# Editing a minibinder against Oscillospiraceae thiamine diphosphokinase

The starting design is a 66-residue minibinder that lays two helices against thiamine diphosphokinase from Oscillospiraceae. All structures and binding changes described here are computed predictions, not measurements.

Target sequence: MSRCLLIAAGPMQDIPALRRLVRPDDYILCADGGADNARRLGVRPQRVLGDLDSVERLPEGVPAERFPPEKDDTDTMLAVKRALVMGYRSFLLLGAWGGRPDHAYANLCALLYLAEHGASGTIADGGVEIHVVKNGSLRLKKREDYYVSVFPFDGPADGVNETGMKYGLTDACLRTADPLGVSNEFRDEQAVISVKRGALLIMLCPKSCGLPLNSRHLG

Starting binder: GMSARGQFRLRPFKVVIGEFYRALVEAIEEGSSPKRIKYRASLLASILEDFVEFLKEEIKEMEAQQ

This is the structural model for those sequences.
């Protein structure tokens, strides 16, 4: 089964870089204004769903499913549920980070929903990469000039191990109010982050995030 | 029996149908607006149509194995 590429309506940083993440065999599903984001990426979706009232241009000949604005789930969560019943278990979410913080948080919850249902998802934007793992592990290839931050996400996380990182963890317990796993770094070519009981939110952020624009003077 | 692909899709259908069904029942029991009840009913109906089509595909696949 190929990957589901889910394109949400949020802002996207570095569109050329995001376009390079798109695979030829991705199933492309747009949530609401994500249809406009697909156009900005230069990709054609297989399906669009949402209230669609704010969509600037719907692609011709693409199935569209319209929902009223009084829905319970976000358009992104509805898209996740649709793709799951189609048999997709691997997800990349674009346009799902940045913009309104409440939408961004809801998209983190969508990653948890995937993890709870035998699937996995990644949010990508501006070089940032976000994962959720529940009662399992994530293997990562070394990334030069990146911080890796690990948070408990669904209550306390127990039996946390981190190998291949500058700062290792063995059988640790992570609690939300004690953020011990922030701004770690890769040591080895491969790293493994695992949790025995609970969920981990794993964020890979370029070290350049938040640097001033002095090196990119506007002239 | 049912194909490996079919068995793989059954669990997501069970979960999503259950969630949509429970949401509809809750809206009715709480005395929610007709618009909210209609929305939740329409959502359930839509996923059930997908499930019926899935079952038809699986029956066709099973018949082809004979």
């Amino acid at each position: 089964m190929s990957r589901c590429l889910l394109i949400a309506a949020g802002p996207m940083q570095d569109i050329p870089a995001l376009r390079r993440l798109v695979r030829p065999d991705d199933y492309i599903l747009c949530a609401d204004g994500g249809a406009d984001n697909a156009r900005r990426l230069g990709v054609r979706p297989q399906r669009v769903l949402g209230d669609l009232d704010s969509v600037e241009r719907l692609p011709e000949g693409v199935p569209a499913e319209r929902f009223p604005p009084e829905k319970d789930d976000t358009d992104t969560m509805l898209a996740v549920k649709r793709a799951l019943v189609m048999g997709y278990r691997s997800f990349l979410l674009l346009g799902a980070w940045g913009g309104r913080p409440d939408h961004a948080y809801a998209n983190l919850c969508a990653l948890l929903y995937l993890a709870e249902h035998g699937a996995s998802g990644t949010i990508a934007d501006g070089g940032v990469e976000i994962h959720v793992v529940k009662n399992g592990s994530l293997r990562l290839k070394k990334r030069e000039d990146y911080y890796v931050s690990v948070f408990p996400f669904d209550g306390p996380a127990d039996g946390v191990n981190e190998t291949g990182m500058k700062y290792g963890l063995t059988d640790a317990c992570l609690r939300t109010a004690d953020p011990l796993g922030v701004s770690n770094e890769f040591r080895d070519e491969q790293a493994v982050i695992s949790v025995k009981r609970g969920a981990l939110l794993i964020m890979l952020c370029p070290k350049s995030c938040g640097l001033p624009l002095n090196s990119r003077h506007l002239g | 029996g049912m194909s490996a692909r079919g068995q793989f899709r059954l669990r997501p259908f069970k979960v999503v149908i259950g969630e949509f069904y429970r949401a509809l029942v809750e809206a009715i029991e709480e005395g929610s607006s007709p618009k909210r009840i209609k929305y939740r009913a329409s959502l359930l109906a839509s996923i059930l149509e997908d499930f019926v089509e899935f079952l038809k595909e699986e029956i066709k696949e099973m018949e082809a194995q004979q």

On binder helix 1, Pro12, Phe13 and Val16 gather around target Val85, while Phe20 rests against target Leu78 and Lys81. Binder Arg9 hydrogen-bonds to the target backbone, and binder Glu19 forms a salt bridge with Lys81. Helix 2 sets Tyr39 and Leu43 against target Phe67, and Ser46 and Asp50 against target Arg82.

Below, Met1 and residues numbered 65 or higher belong to the target, and all others to the binder. Each mutant is compared with the parent sequence, the best design up to that point.

1. Phe13→Asn/Phe20→Leu comes out behind in the prediction. In the parent sequence, Phe13 covers target Val85 and Phe20 lies against Leu78 and Lys81. The mutant cannot be placed reliably, so its contacts are unknown. Losing aromatic surface at both sites is a plausible cause, but the two edits cannot be judged separately.

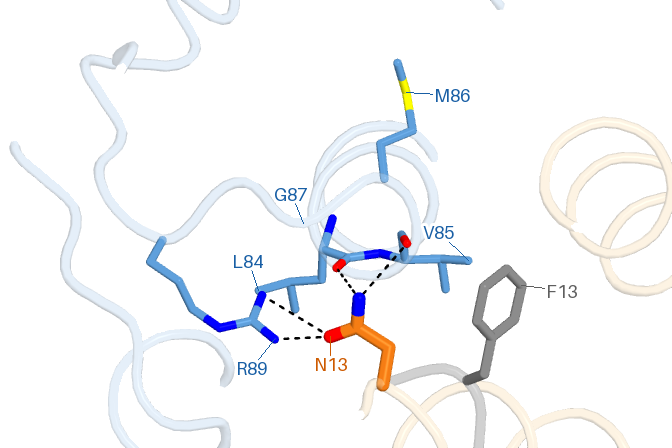
Phe13→Asn near target Leu84, Val85 and Met86, with the old side chain gray, the new one orange and target residues blue. Dashes in these pictures mark polar contacts in a single prediction; some don't hold up in repeat predictions, and the text doesn't count them.

2. Ala4→Glu/Arg5→Asn is predicted to strengthen binding, and both edits enter the parent sequence. Neither original residue holds a lasting contact with the target. Glu4 has none either, Asn5 only grazes Met1, and binder Phe8 loses its backbone hydrogen bond to Arg89. These contacts do not explain the gain.

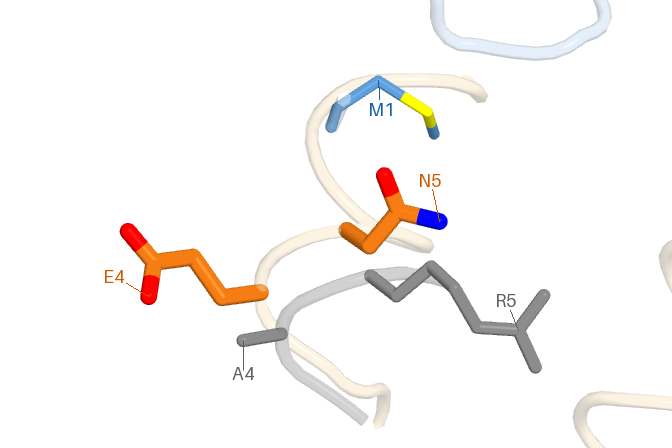
Ala4→Glu and Arg5→Asn, shown with target Met1.

3. Ile47→Val/Glu49→Lys scores below the parent sequence and is dropped. On helix 2, Val47 still meets target Val85, as isoleucine does, and position 49 has no stable partner with either charge. Valine, one carbon smaller, may fill the space less well, although the charge reversal could also contribute.

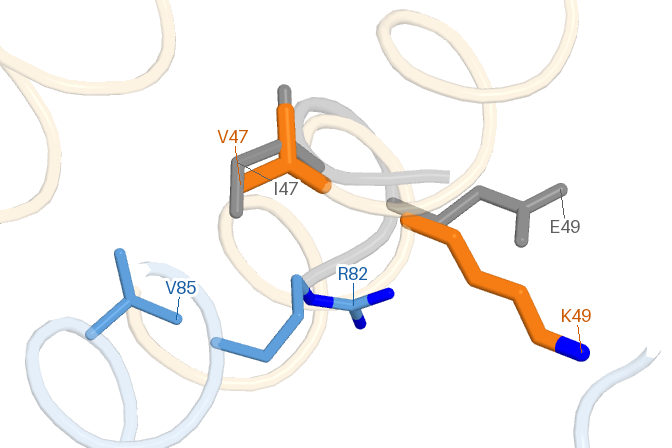
Ile47→Val and Glu49→Lys, shown with target Arg82 and Val85.

4. For Phe20→Ala/Arg40→Lys, the predicted effect is strongly negative, and neither edit is kept. No dependable binding arrangement emerges. Alanine removes the ring that lies against target Leu78 and Lys81. Lysine keeps the charge of Arg40, which pairs with Asp72, but offers fewer ways to hydrogen-bond. The lost ring is the larger chemical change and the likelier cause, though it is not tested alone.

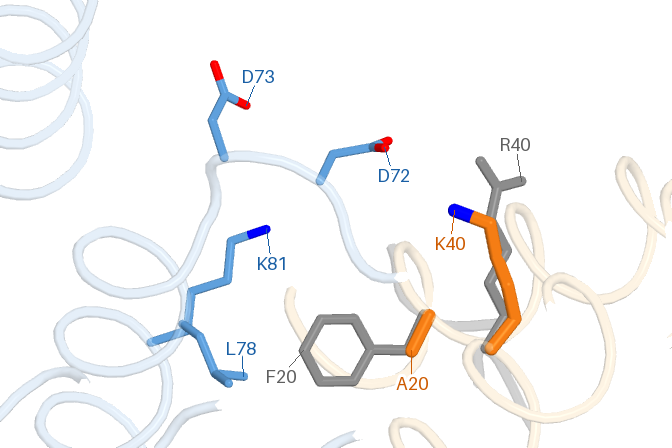
Phe20→Ala and Arg40→Lys with target Asp72, Asp73, Leu78 and Lys81.

5. Pro12→Met/Phe20→Tyr/Ser42→Ala comes out far ahead in the prediction and becomes the parent sequence. Met12 retains proline's contacts with target Leu84 and Val85 and also reaches His117. Tyr20 stays against Lys81 but leaves Leu78, and position 42 has no regular contact before or after. Elsewhere, binder Glu4 gains a salt bridge with Arg89. Methionine's flexible, nonpolar chain may cover its patch better, and both methionine and alanine suit a helix better than the residues they replace. The gain belongs to the three edits together.

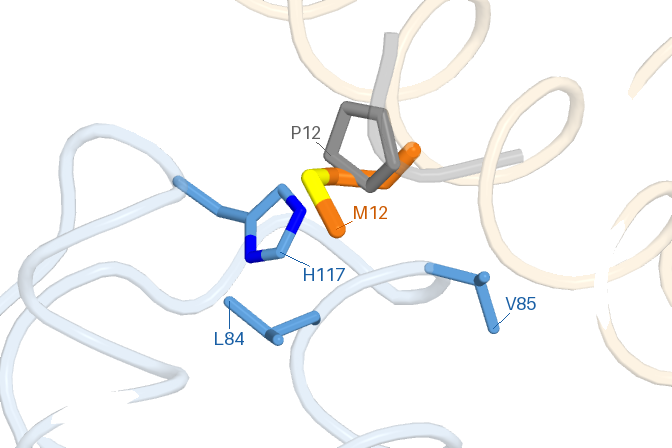
Pro12→Met beside target Leu84, Val85 and His117.

6. Phe13→Pro/Tyr20→Val/Ser46→Glu is predicted to weaken binding greatly and is discarded. The original residues contact target Val85, Lys81 and the Glu65–Arg82 pair, respectively, whereas the mutant's position on the target is uncertain. Each edit could hurt: proline disrupts helical hydrogen bonding, valine lacks the reach of a ring, and glutamate would bring a negative charge close to Glu65.

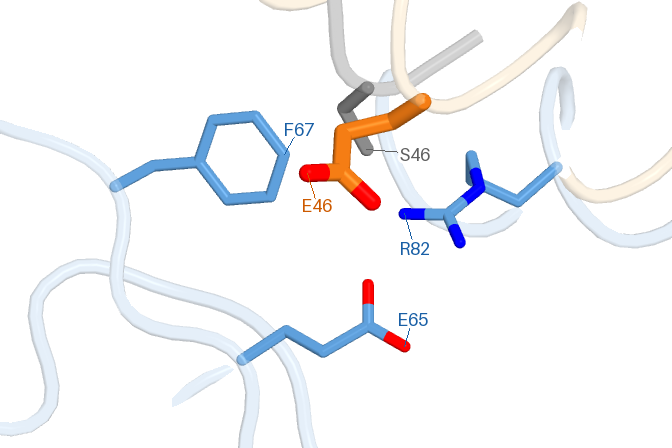
Ser46→Glu with target Glu65, Phe67 and Arg82.

7. Val15→Ile/Pro34→Glu/Glu49→Lys scores about level with the parent sequence, which stays. Ile15 leans on target His117 just as valine does, and positions 34 and 49 remain without lasting partners. The apparent tolerance of Lys49 here hints that Val47 is the costly edit in mutant 3, though the backgrounds differ.

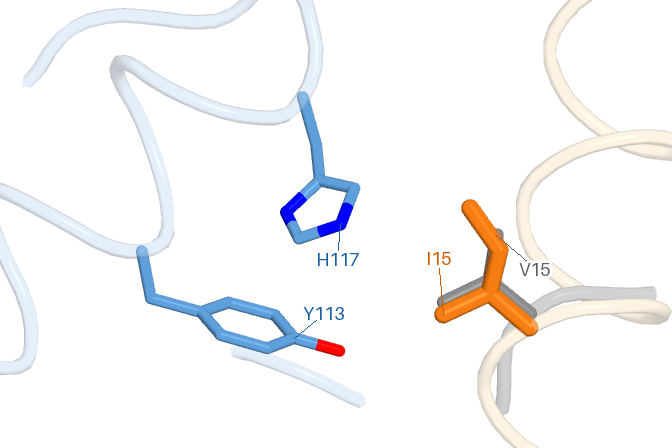
Val15→Ile beside target Tyr113 and His117.

8. Glu4→Pro/Met12→Asn/Lys35→Glu has a negative predicted effect and is not carried forward. Position 4 trades its salt bridge with target Arg89 for a backbone hydrogen bond. Asn12 keeps Leu84 and hydrogen-bonds to the His117 backbone, but loses Val85. Glu35 only brushes Glu70, where lysine makes fuller contact. New contacts from binder Phe8 to Tyr88 and Gly118 apparently do not make up for the lost nonpolar coverage and charge pairing.

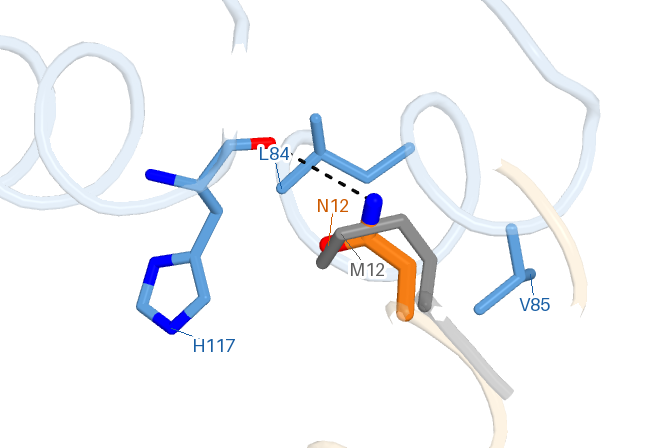
Met12→Asn with target Leu84, Val85 and His117.

9. Asn5→Arg/Val15→Thr/Lys35→Arg leaves predicted binding about the same, so the parent sequence stands. Where Asn5 skims the target, Arg5 lies against Met1 and hydrogen-bonds to the Met86 backbone. Thr15 keeps the His117 contact, and Arg35 turns the Glu70 contact into a salt bridge. Binder Arg11, however, now sits near Arg89, and repulsion between them may offset these additions.

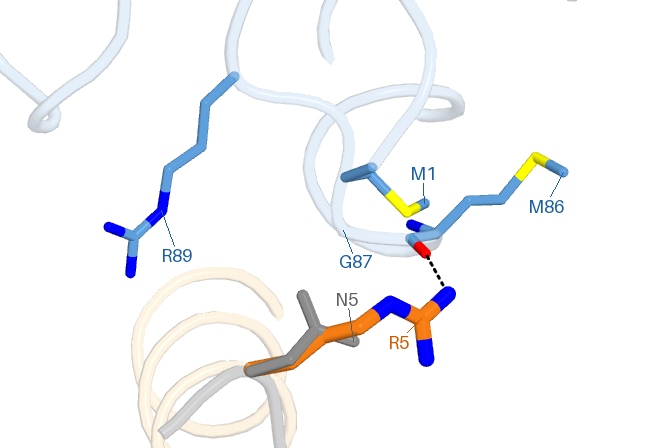
Asn5→Arg with target Met1, Met86, Gly87 and Arg89.

10. Ala42→Leu/Ser46→Ala/Asp50→Gly comes out roughly even in the prediction and is not adopted. Leu42 gains a contact with target Pro68. Ala46 gives up the hydrogen bonds to Glu65 and Arg82, and Gly50 loses the Arg82 salt bridge. Binder Ile47 also leaves Val85, and Arg11 approaches the like-charged Arg89. Either these polar bonds are worth little, perhaps because water competes for them, or the leucine compensates.

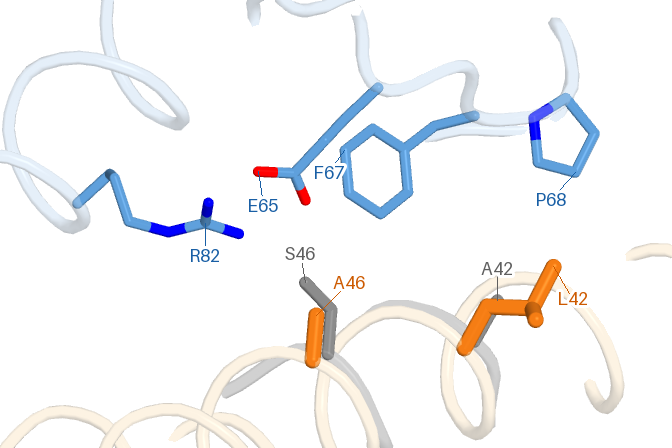
Ser46→Ala and Ala42→Leu with target Glu65, Phe67, Pro68 and Arg82.

11. Glu4→Met/Arg9→Asp/Tyr20→Asn scores far below the parent sequence and is dropped. Before the edits, Arg9 runs along target Val85, Met86 and Gly87 and hydrogen-bonds to the backbone of the first two, while Glu4 pairs with Arg89 and Tyr20 covers Lys81. The mutant yields no trustworthy complex. Aspartate is short and cannot donate arginine's hydrogen bonds, which may matter, as may the lost ring and salt bridge.

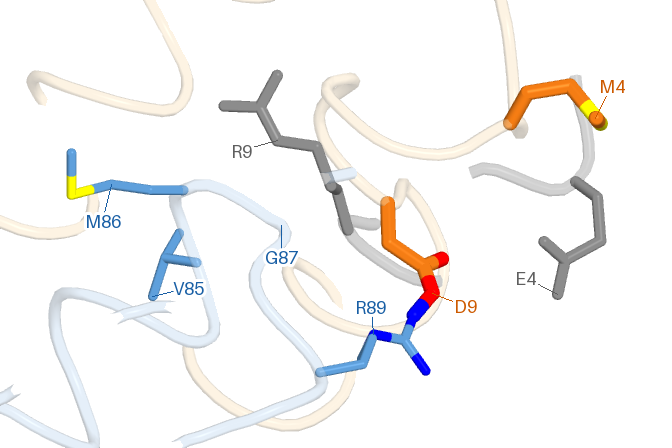
Arg9→Asp and Glu4→Met with target Val85, Met86, Gly87 and Arg89.

12. With Tyr20→Phe/Tyr39→Arg/Ser46→Asn, the predicted effect is about neutral, and the parent sequence is retained. Phe20 touches target Leu78 as well as Lys81. Tyr39 lies along the loop at Pro68, Glu70, Lys71 and Asp72; arginine keeps most of this footprint, shifts the backbone hydrogen bond from Asp72 to Pro68, and forms a salt bridge with Asp72. Asn46 bonds to Glu65 but not Arg82, and binder Arg36 and Arg40 add loop contacts. Either ring seems acceptable at position 20, suggesting that tyrosine's hydroxyl is not the main source of the gain in mutant 5.

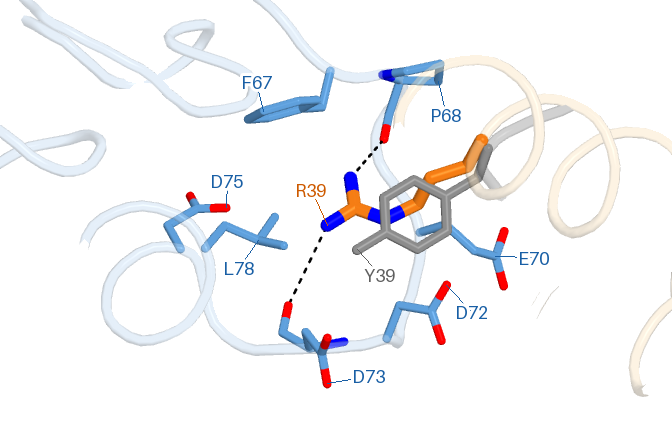
Tyr39→Arg among target Phe67, Pro68, Glu70 and Asp72.

13. Glu19→Met/Arg36→Trp/Ile47→Leu falls far behind in the prediction and is discarded. Met19 loses the salt bridge to target Lys81 and both the hydrogen bond and the packing with Tyr113. Trp36 gives up a salt bridge with Asp72 and merely grazes Glu70. Leu47 makes only glancing contact with Arg82 and with Val85, isoleucine's partner. Binder Val15 also leaves His117, and Lys35 and Tyr39 leave Glu70. Both helices appear to loosen, plausibly from lost charge pairs together with the altered shape at position 47.

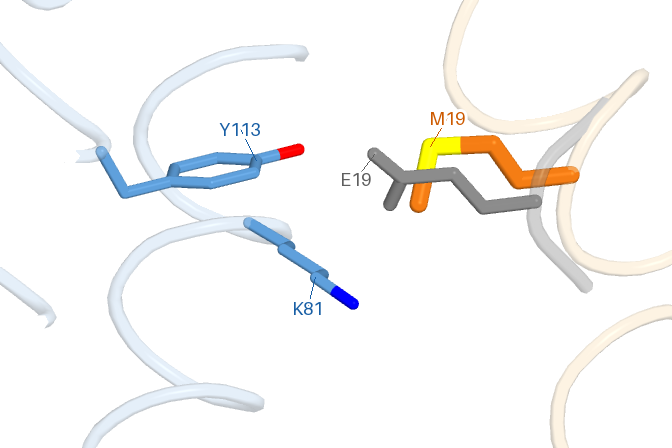
Glu19→Met beside target Lys81 and Tyr113.

14. Lys35→Glu/Tyr39→Leu/Ala42→Leu scores on a par with the parent sequence and does not replace it. Position 35 loses its contact with target Glu70. Leu39 lets go of Asp72 but keeps Pro68, Glu70 and Lys71 and adds Phe67, while Leu42 just reaches Pro68. This loop seems to accept nonpolar packing in place of tyrosine's hydrogen bond. The tolerance of Glu35 also points toward positions 4 and 12 as the source of the loss in mutant 8.

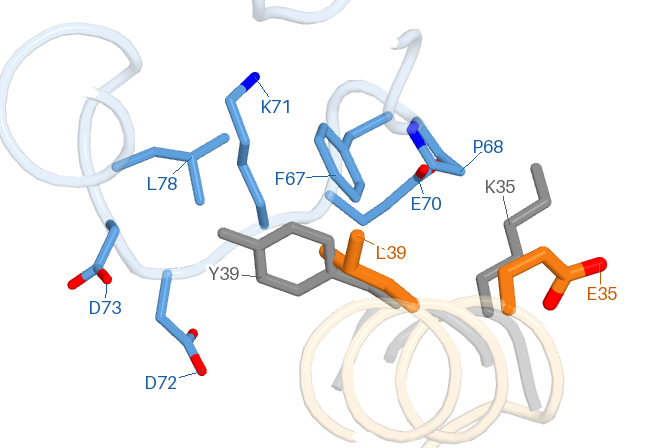
Tyr39→Leu and Lys35→Glu with target Phe67, Pro68, Glu70, Lys71 and Asp72.

15. Val15→Ile/Glu30→Asp is predicted to leave binding essentially unchanged, and the parent sequence stays. Position 15 again rests on target His117 with either side chain, and neither acid at position 30 engages the target. As in mutant 7, the extra carbon brings no evident benefit.

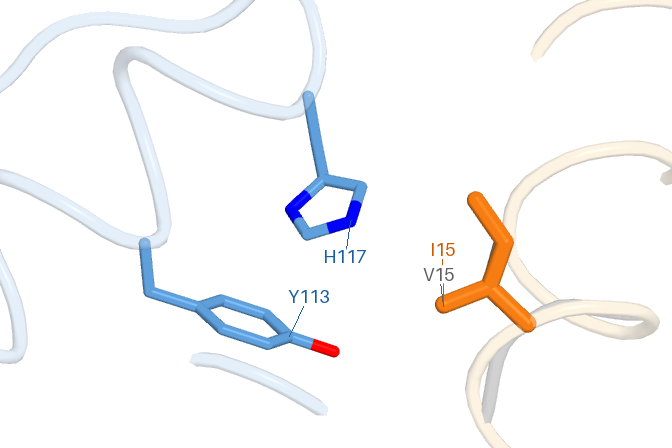
Val15→Ile, shown with target Tyr113 and His117.

The best design is mutant 5, which carries Ala4→Glu/Arg5→Asn/Pro12→Met/Phe20→Tyr/Ser42→Ala and comes out far ahead of the starting design in the prediction. Its interface is modelled with confidence.

Final binder: GMSENGQFRLRMFKVVIGEYYRALVEAIEEGSSPKRIKYRAALLASILEDFVEFLKEEIKEMEAQQ

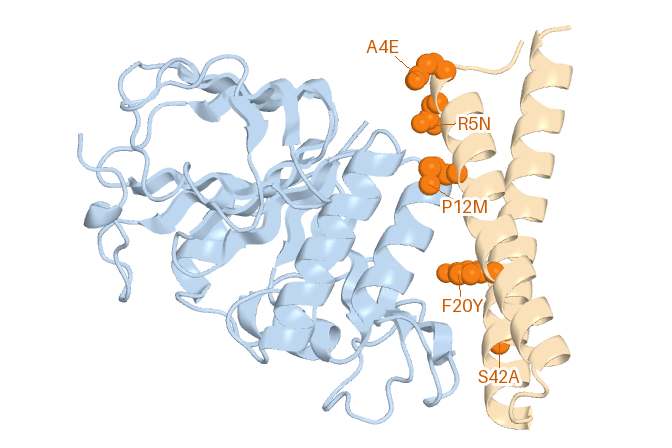
The final complex, with the target pale blue, the binder pale orange and side chains that differ from the start as orange spheres.

The predictions favor a binder that surrounds target Val85 with nonpolar side chains: Met12, which also reaches Leu84 and His117, along with Phe13, Val16 and Ile47. They favor phenylalanine or tyrosine at position 20, against Lys81. Every mutant without that ring falls behind, though each carries other edits. Around this core, the favored designs keep Arg9 on the Val85–Met86 backbone, Glu19 at Lys81 and Tyr113, and Arg36 and Arg40 near Asp72, with Glu4 able to pair with Arg89.

Binder positions 15, 35, 39, 42, 46 and 50 accept substitutions in some of the combinations tried, and added contacts there do not by themselves improve predicted binding. The predictions argue against shrinking the core side chains or making them polar, placing proline at position 13, setting an acid beside target Glu65, and removing the charges at positions 9, 19 and 36. Each of these cautions is inferred from edits made in combination.